The target is a short chain dehydrogenase from Schizophora.

Target sequence: MDLLNFNEYDRVVKEVDTITQGQGLNVLFNNAAISSKQQSLQATKPDEMLNTLNVNVVVPLMFTKACLPLLEKASKLNDNLEMGLERAAIINMSSLLGSIERNTWGSYYSYGTSKSALNSITKALSVDLKEQKILCVSMHPGWVRTDMGGEMAPLEVGPTTAEIVNTILGFKASHHGGFYQYDGEKLPW

Starting nanobody, numbered sequentially along the chain: QVQLQESGGGLVQPGGSLRLSCAASGSNIEGANMGWYRQAPGKQREPVAISTYDGKTYYAEPVKGRFTISRDNAQNKVYLQMNSLKPEDTAVYYCWLGFDAAEDASWGQGTQVTVSS

Structure prediction before any mutation:
């Protein structure tokens, strides 16, 4: 689907509800993002900035809003479980470039700002969804290895998808409203 | 705009050493993944050494123990120390800088390394 087509979200949510046979949605990964090669202040343009914010910030929030009834359903059906991915979770795929505290690099006005804003969304969701026991975390995935044709494969740089999934599966109530990297280390906002 | 400029290439005898330097401008290298690729005549570009933002280093098997990647964040540079050079190390060496995805990587122009007796 085209995630920028907000009118399609109701249809997609209905399709998901059918696929899960009315059990809701346990995990929402907000992973889609764009970045720009125009990283300096001088090179930053309004249209590129707006588009990046739309894809990296508006889309994750609006898609989460559309999926929220399914996430709440899954949480209620699994109310015997502690907060975690088997119950209900929202994972926002962010970036170290969105960390305000760690920012020694400057630049990255569209991408970095968008990931800081996504981190703010994660924090707000964590407050608003605490009573529903829907786990909300932001994650920096690192440089994820692709298994198919990636130039980095011979060096085994960065985490595999499996390693990232294992870290995510370990998230629990103590992680709620936090920002973590691929190996589970807590990152500052 | 991030710009990368390699230097330090040249002609060297087998067993010799070279130090490649890559100067970055337009962005700080702290927080970035940086590294070196090479492309030998008639071959595909291949990774040589990677220094990740979190301080880890990775090397291609043919260069382990002979090549060392390092950073100087204060000068905004990355280096490749190449020791015990062999004819099969002959290639154009490219510096690159990336963050979350390889498609957003910045590349240098390359510097020729030729190892020949």
């Amino acid at each position: 689907m085209d995630l920028l087509n907000f009118n399609e979200y109701d249809r997609v949510v209905k399709e998901v509800d059918t696929i899960t046979q009315g059990q809701g949605l346990n995990v929402l990964f907000n992973n889609a993002a764009i970045s720009s090669k125009q990283q300096s202040l001088q090179a930053t343009k309004p249209d590129e900035m707006l588009n990046t914010l739309n894809v990296n910030v508006v889309v994750p929030l609006m898609f989460t809003k559309a999926c929220l009834p399914l996430l709440e359903k899954a949480s209620k059906l699994n109310d015997n479980l502690e907060m975690g991915l088997e119950r209900a979770a929202i994972i926002n795929m962010s970036s170290l470039l969105g960390s305000i505290e760690r920012n020694t690099w400057g630049s990255y006005y569209s991408y970095g700002t968008s990931k800081s804003a996504l981190n703010s969304i994660t924090k707000a969701l964590s407050v608003d969804l605490k009573e529903q026991k829907i786990l909300c975390v932001s994650m920096h995935p690192g440089w994820v290895r692709t298994d198919m044709g990636g130039e980095m494969a011979p060096l085994e740089v960065g985490p595999t998808t499996a390693e990232i999934v294992n870290t995510i599966l370990g998230f629990k109530a103590s992680h709620h409203g936090g920002f973590y990297q691929y190996d589970g280390e807590k990152l500052p906002w | 705009q991030v710009q990368l400029q390699e230097s330090g290439g040249g002609l060297v005898q087998p067993g010799g050493s070279l130090r490649l330097s890559c100067a970055a401008s337009g962005s700080n290298i702290e927080g970035a993944n940086m590294g070196w690729y090479r492309q030998a005549p008639g071959k595909q570009r291949e990774p040589v050494a990677i220094s990740t933002y979190d301080g880890k280093t990775y090397y291609a098997e043919p260069v382990k123990g002979r090549f060392t990647i390092s950073r100087d964040n204060a000068q905004n540079k990355v280096y490749l120390q190449m020791n015990s050079l062999k004819p099969e190390d002959t290639a154009v060496y490219y510096c690159w800088l990336g963050f979350d995805a390889a498609e957003d990587a910045s590349w240098g122009q390359g510097t020729q390394v030729t190892v020949s007796s």

Binding was never measured, and every structure and outcome here is a model's prediction.

The first mutant was N28V/Y58N. In CDR1, N28 had hydrogen-bonded to the backbone of target T104 and W105, while Y58 in CDR2 lay against target L155, E156 and V157. Predicted binding was essentially unchanged, so the starting nanobody remained the working design. V28 lost the hydrogen bonds but still touched W105, and N58 stayed beside L155 and V157, bonding to the L155 backbone. The gains and losses may have offset each other.

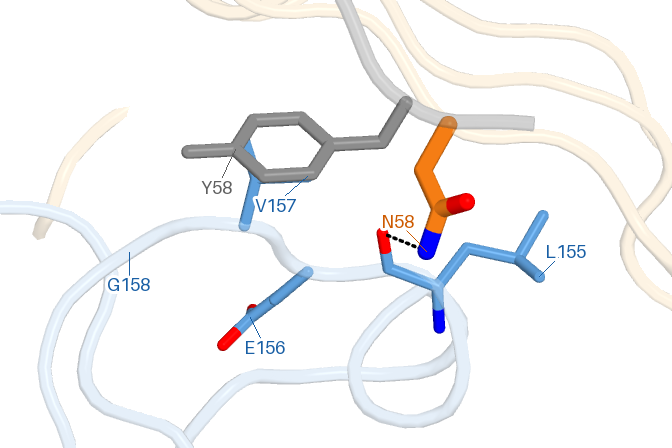
Y58N beside target L155, E156, V157 and G158, with the old side chain gray, the new one orange and target residues blue. The close-ups each come from a single predicted structure, whose polar contacts are dashed; some don't hold up in repeat predictions, and the text doesn't count them.

E103S/A105G changed two CDR3 residues that had no steady hold on the target. This mutant was about as good a predicted binder and was not kept. S103 only grazed target S35 and W143, and G105 made no lasting contact. Binder D104 gained a salt bridge to target K37, with no evident net benefit.

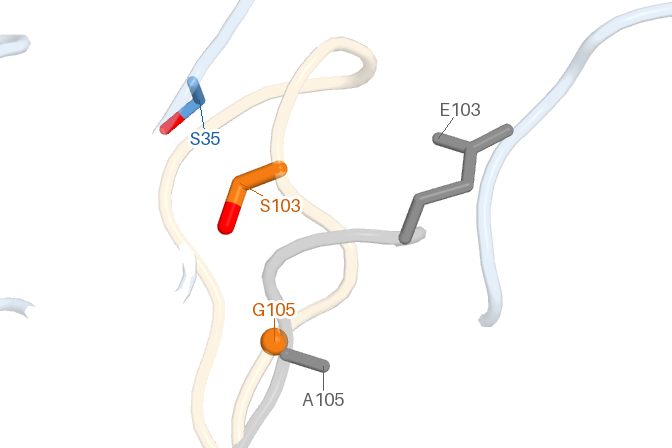
E103S/A105G near target S35, with the old binder laid onto the new pose.

Next came Y53K/Y59R in CDR2. Y53 had rested against target L96 and H140 and hydrogen-bonded to H140 and Q181, whereas Y59 only brushed L155. Predicted binding was weaker, and both edits were dropped. The model could not place this mutant reliably, so its contacts cannot be read. Losing a tyrosine that offered both a flat ring and a hydroxyl is a plausible cause, though R59 may have contributed.

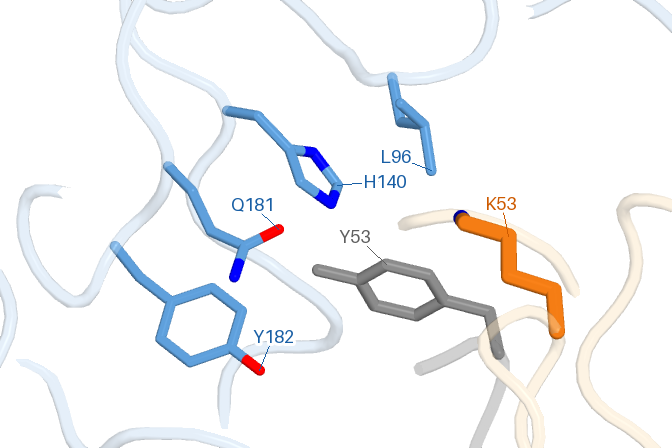
Y53K with target L96, H140, Q181 and Y182.

In G31Y/M34V, both in CDR1, the glycine had only skimmed target W105 and the methionine had no regular contact. The result was a better predicted binder, which became the working design. Y31 reached target L96, R102 and W105, and binder F99 also gained contact with W105, although E30 lost its hydrogen bond to target T104. The ring probably filled space that glycine had left empty. V34 stayed off the interface but could have helped indirectly.

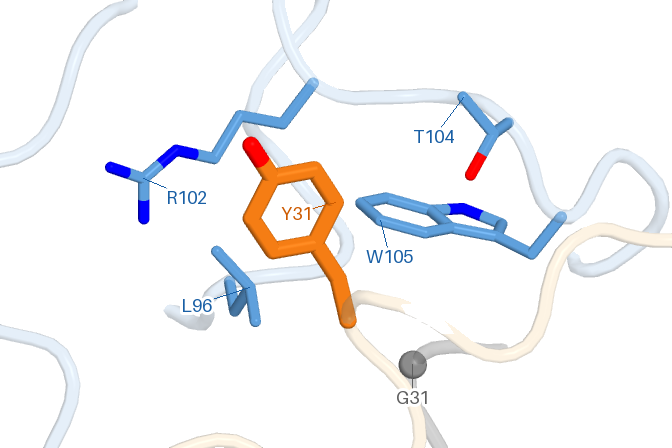
G31Y among target L96, R102, T104 and W105.

N28S/F99Y replaced an asparagine that now met target T104 and a CDR3 phenylalanine set against target L97, W105 and Y108. Predicted binding hardly moved, and the working design stood. S28 had little contact with T104, while Y99 kept all three of the phenylalanine's partners. That site apparently accepted either aromatic ring.

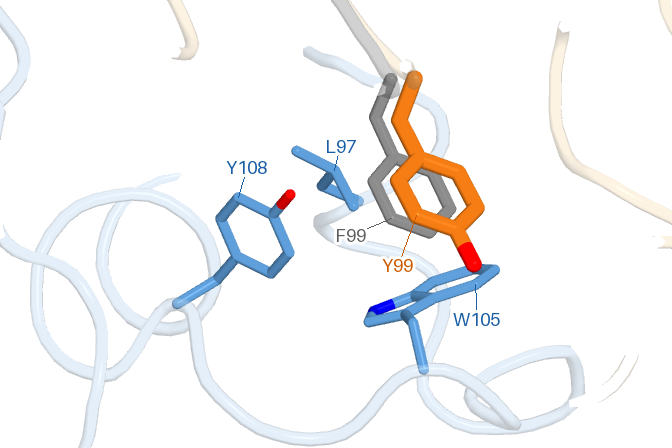
F99Y against target L97, W105 and Y108.

A102L/E103D altered CDR3, where A102 had touched target W143 and M148, and E103 had lightly brushed K37 and T146. Predicted binding was stronger, and both edits were carried forward. L102 lay against target Y108 and Y111, and D103 settled against K37. Binder Y37 and A101 also gained hydrogen bonds to the backbone of target T146 and W143, respectively. Leucine suits a pair of aromatic rings and a carboxylate suits lysine, so either edit could have been responsible.

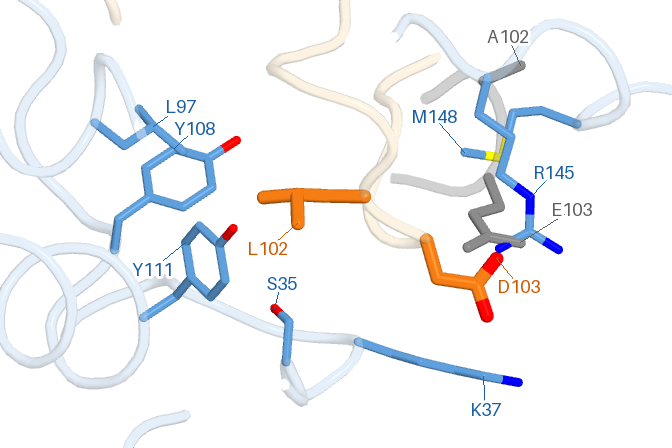
A102L/E103D near target K37, Y108, Y111 and M148, with the old binder laid onto the new pose.

Y58I/A101W followed. Y58 had been in contact with target L155 and V157, and A101 sat close against W143, backbone bonded to backbone. This was a much poorer predicted binder and was set aside. I58 kept both hydrophobic partners, but W101 lost the backbone bond and touched target V144 instead. Binder Y37 also let go of T146. Since position 58 had tolerated asparagine earlier, the likelier trouble was a tryptophan too bulky for the alanine's place.

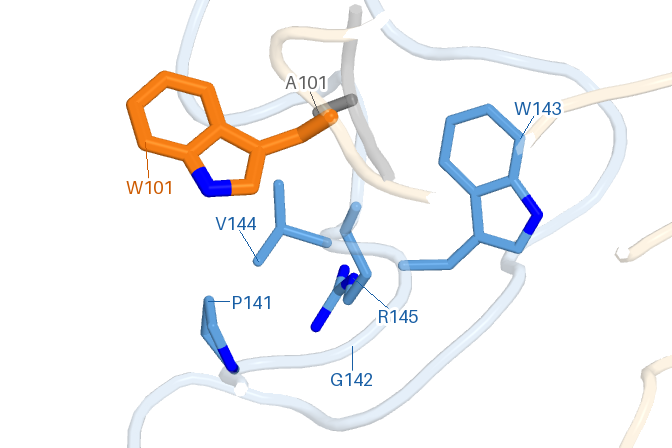
A101W beside target G142, W143, V144 and R145.

With Y31S/D103S, serines replaced the tyrosine lying against target R102 and W105 and the aspartate next to target K37. Predicted binding became far weaker, so neither edit was retained. S31 touched only W105, S103 had no stable partner, and the hydrogen bonds from binder Y37 and A101 disappeared. Serine probably lacked the surface needed at 31 and the charge useful at 103, but the two effects cannot be separated.

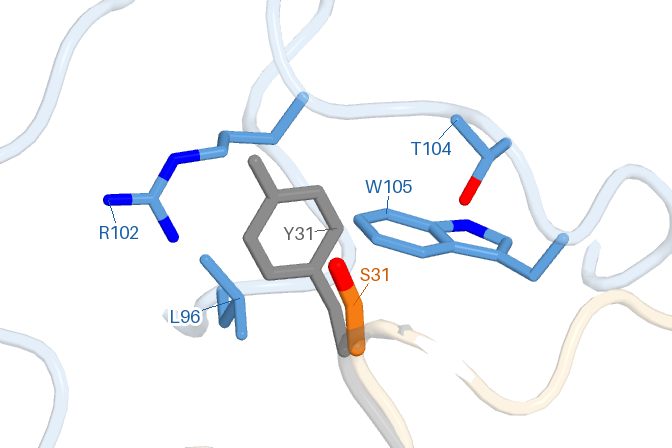
Y31S near target L96, R102, T104 and W105.

G26F/D104K paired a CDR1 position at the fringe of target W105 with a CDR3 aspartate that touched target K37. The mutant was a poorer predicted binder and was discarded. F26 still scarcely reached W105, and K104 left K37 for a glancing contact with S35. The nanobody shifted on the target, and binder K56 lost its hydrogen bond to target Y182. Repulsion between the new lysine and K37 may have contributed.

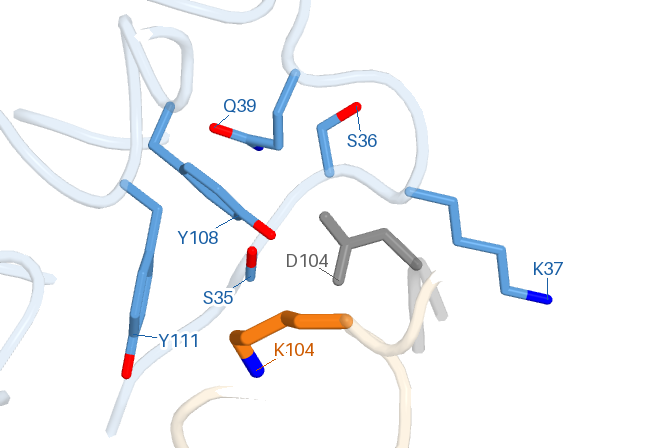
D104K near target S35, K37 and Y108.

I50V/D104A shortened the same aspartate beside K37, along with a CDR2 isoleucine resting on target L155 and V157. Weaker predicted binding left the working design as it was. V50 kept its partners and added M152, while A104 still touched K37 and bonded through its backbone to target Y108. However, the pose moved, and binder Y53 and K56 lost hydrogen bonds to target H140 and Y182. The aspartate may have helped hold the nanobody's orientation, though the smaller valine could also have mattered.

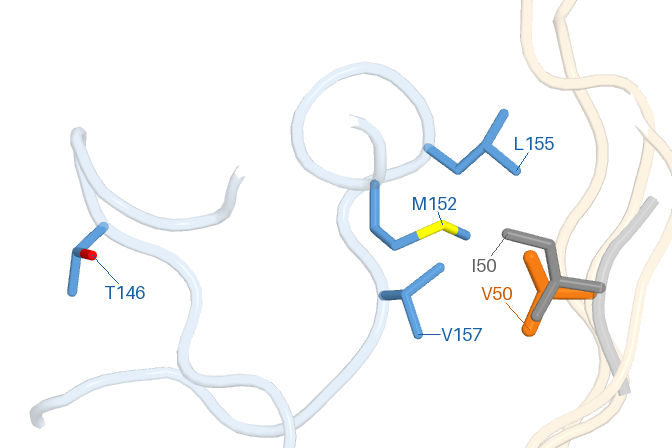
I50V with target T146, M152, L155 and V157.

D54M/D100L exchanged two aspartates for hydrophobic residues. D54 in CDR2 had hydrogen-bonded to target Y182, and D100 in CDR3 to target S95. Predicted binding was much weaker, and the pair was rejected. M54 lay against Q181 and Y182, and L100 against L97 and Y111, but both hydrogen bonds were gone and the nanobody had shifted. Nonpolar contact seemed a poor substitute for a carboxylate accepting a bond from a hydroxyl, at one site or both.

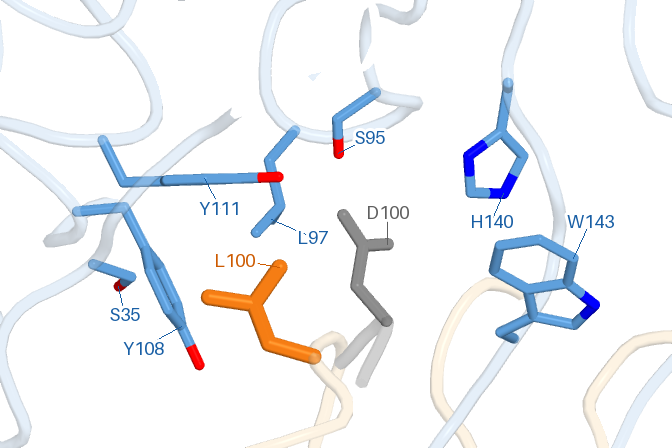
D100L among target S95, L97, Y108 and Y111.

In N28Y/D103Q, the original residues had contacted target T104 and K37, respectively. This made a poorer predicted binder, which was not pursued. Y28 found no partner beyond T104, and Q103 lost steady contact with the target, while the hydrogen bonds from binder Y37 and A101 were again absent. Position 28 had tolerated other edits, so suspicion falls on the loss of the short, charged side chain beside K37.

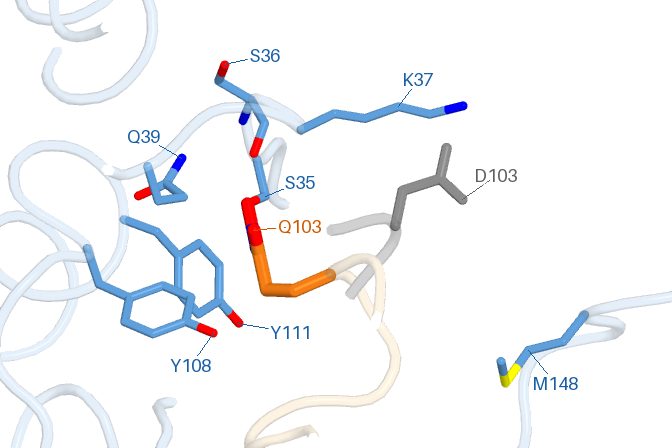
D103Q near target S35, K37 and Q39.

Y59P/D104N changed the CDR2 tyrosine at the edge of target L155 and, once more, the aspartate beside K37. Predicted binding weakened, and the working design was retained. P59 remained peripheral, while N104 turned from K37 to hydrogen-bond with target S35 and, through its backbone, Y108. The pose shifted, costing the bonds to target H140 and Y182. All three replacements of D104 had come with a shift, suggesting that its charge mattered, although proline could have strained the backbone here.

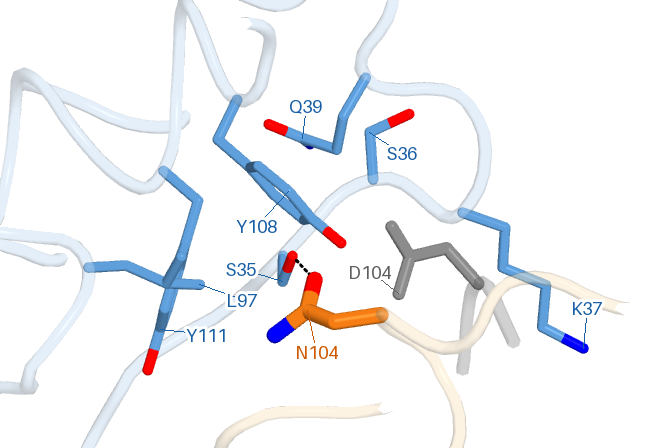
D104N with target S35, K37 and Y108.

Y31Q/F99Y edited two aromatic residues that shared target W105, with Y31 also touching R102, and F99 touching L97 and Y108. The mutant proved a poorer predicted binder and was left behind. Y99 preserved its position's contacts, but Q31 held only W105, as serine had. Because F99Y had been tolerated before, losing the ring that spanned R102 and W105 was the more probable cause.

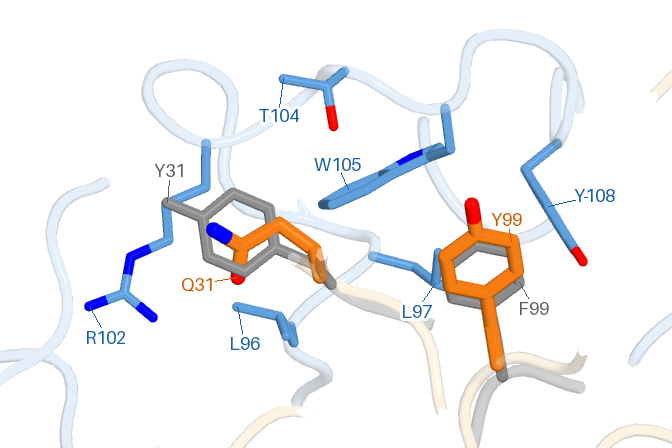
Y31Q/F99Y near target L97, R102, W105 and Y108.

G98E/F99Y combined an edit at a CDR3 glycine that had no steady contact with the same change to the ring against target L97, W105 and Y108. Predicted binding was stronger, and this became the working design. Y99 kept those partners, and E98 only grazed target W143, but binder N33, I50 and T52 all gained contact with that tryptophan. The hydrogen bonds from binder Y37 and A101 were lost, so they were apparently dispensable. Replacing glycine may have reshaped the loop, though E98's own contacts do not explain the gain.

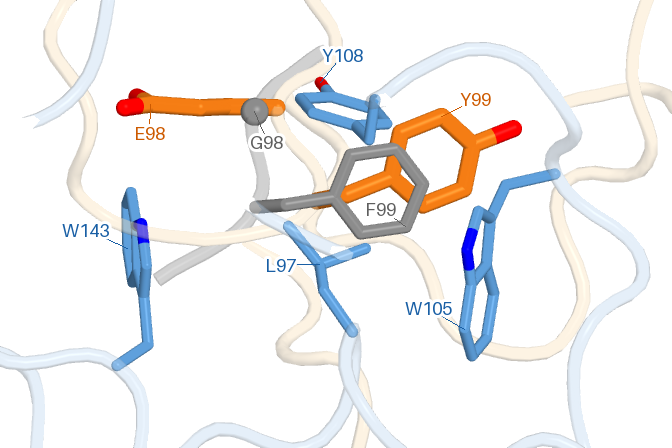
G98E/F99Y with target L97, W105, Y108 and W143.

That mutant was the best overall, carrying G31Y/M34V/G98E/F99Y/A102L/E103D. It was a far better predicted binder than the starting nanobody, with an interface modelled at moderate confidence.

Final sequence: QVQLQESGGGLVQPGGSLRLSCAASGSNIEYANVGWYRQAPGKQREPVAISTYDGKTYYAEPVKGRFTISRDNAQNKVYLQMNSLKPEDTAVYYCWLEYDALDDASWGQGTQVTVSS

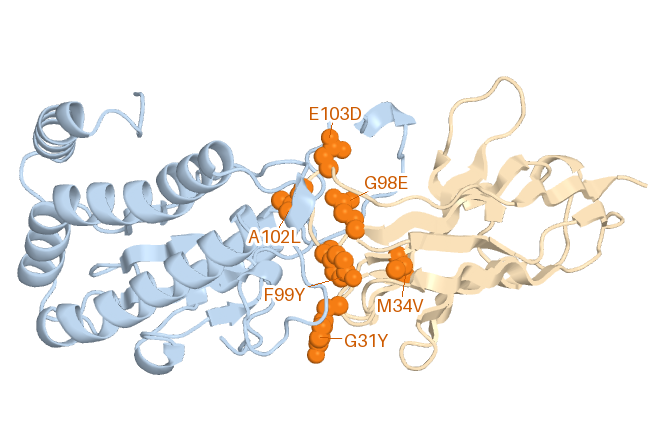
The final complex, with the target pale blue, the binder pale orange and side chains that differ from the start as orange spheres.

For this target, the predictions favored covering exposed aromatic residues while keeping a few polar anchors, although paired edits left each individual preference an inference. On the binder, that meant tyrosine at 31 against target R102 and W105, an aromatic ring at 99 against L97, W105 and Y108, and leucine at 102 against Y108 and Y111. Binder N33, I50, T52, Y53 and W96 gathered around target W143, with E98 nearby and I50 also covering L155 and V157.

The favored polar anchors were binder Y53 for target H140 and Q181, D54 for Y182, and D100 for S95, together with D103 in a salt bridge to K37 and D104 bonded to Y108. Binder positions 28 and 58 appeared more forgiving. The predictions argued against bulk at 101, serine or glutamine at 31, lysine at 53, hydrophobic replacement of the aspartates at 54 and 100, and removing negative charge from 103 or 104 once L102 and D103 were in place.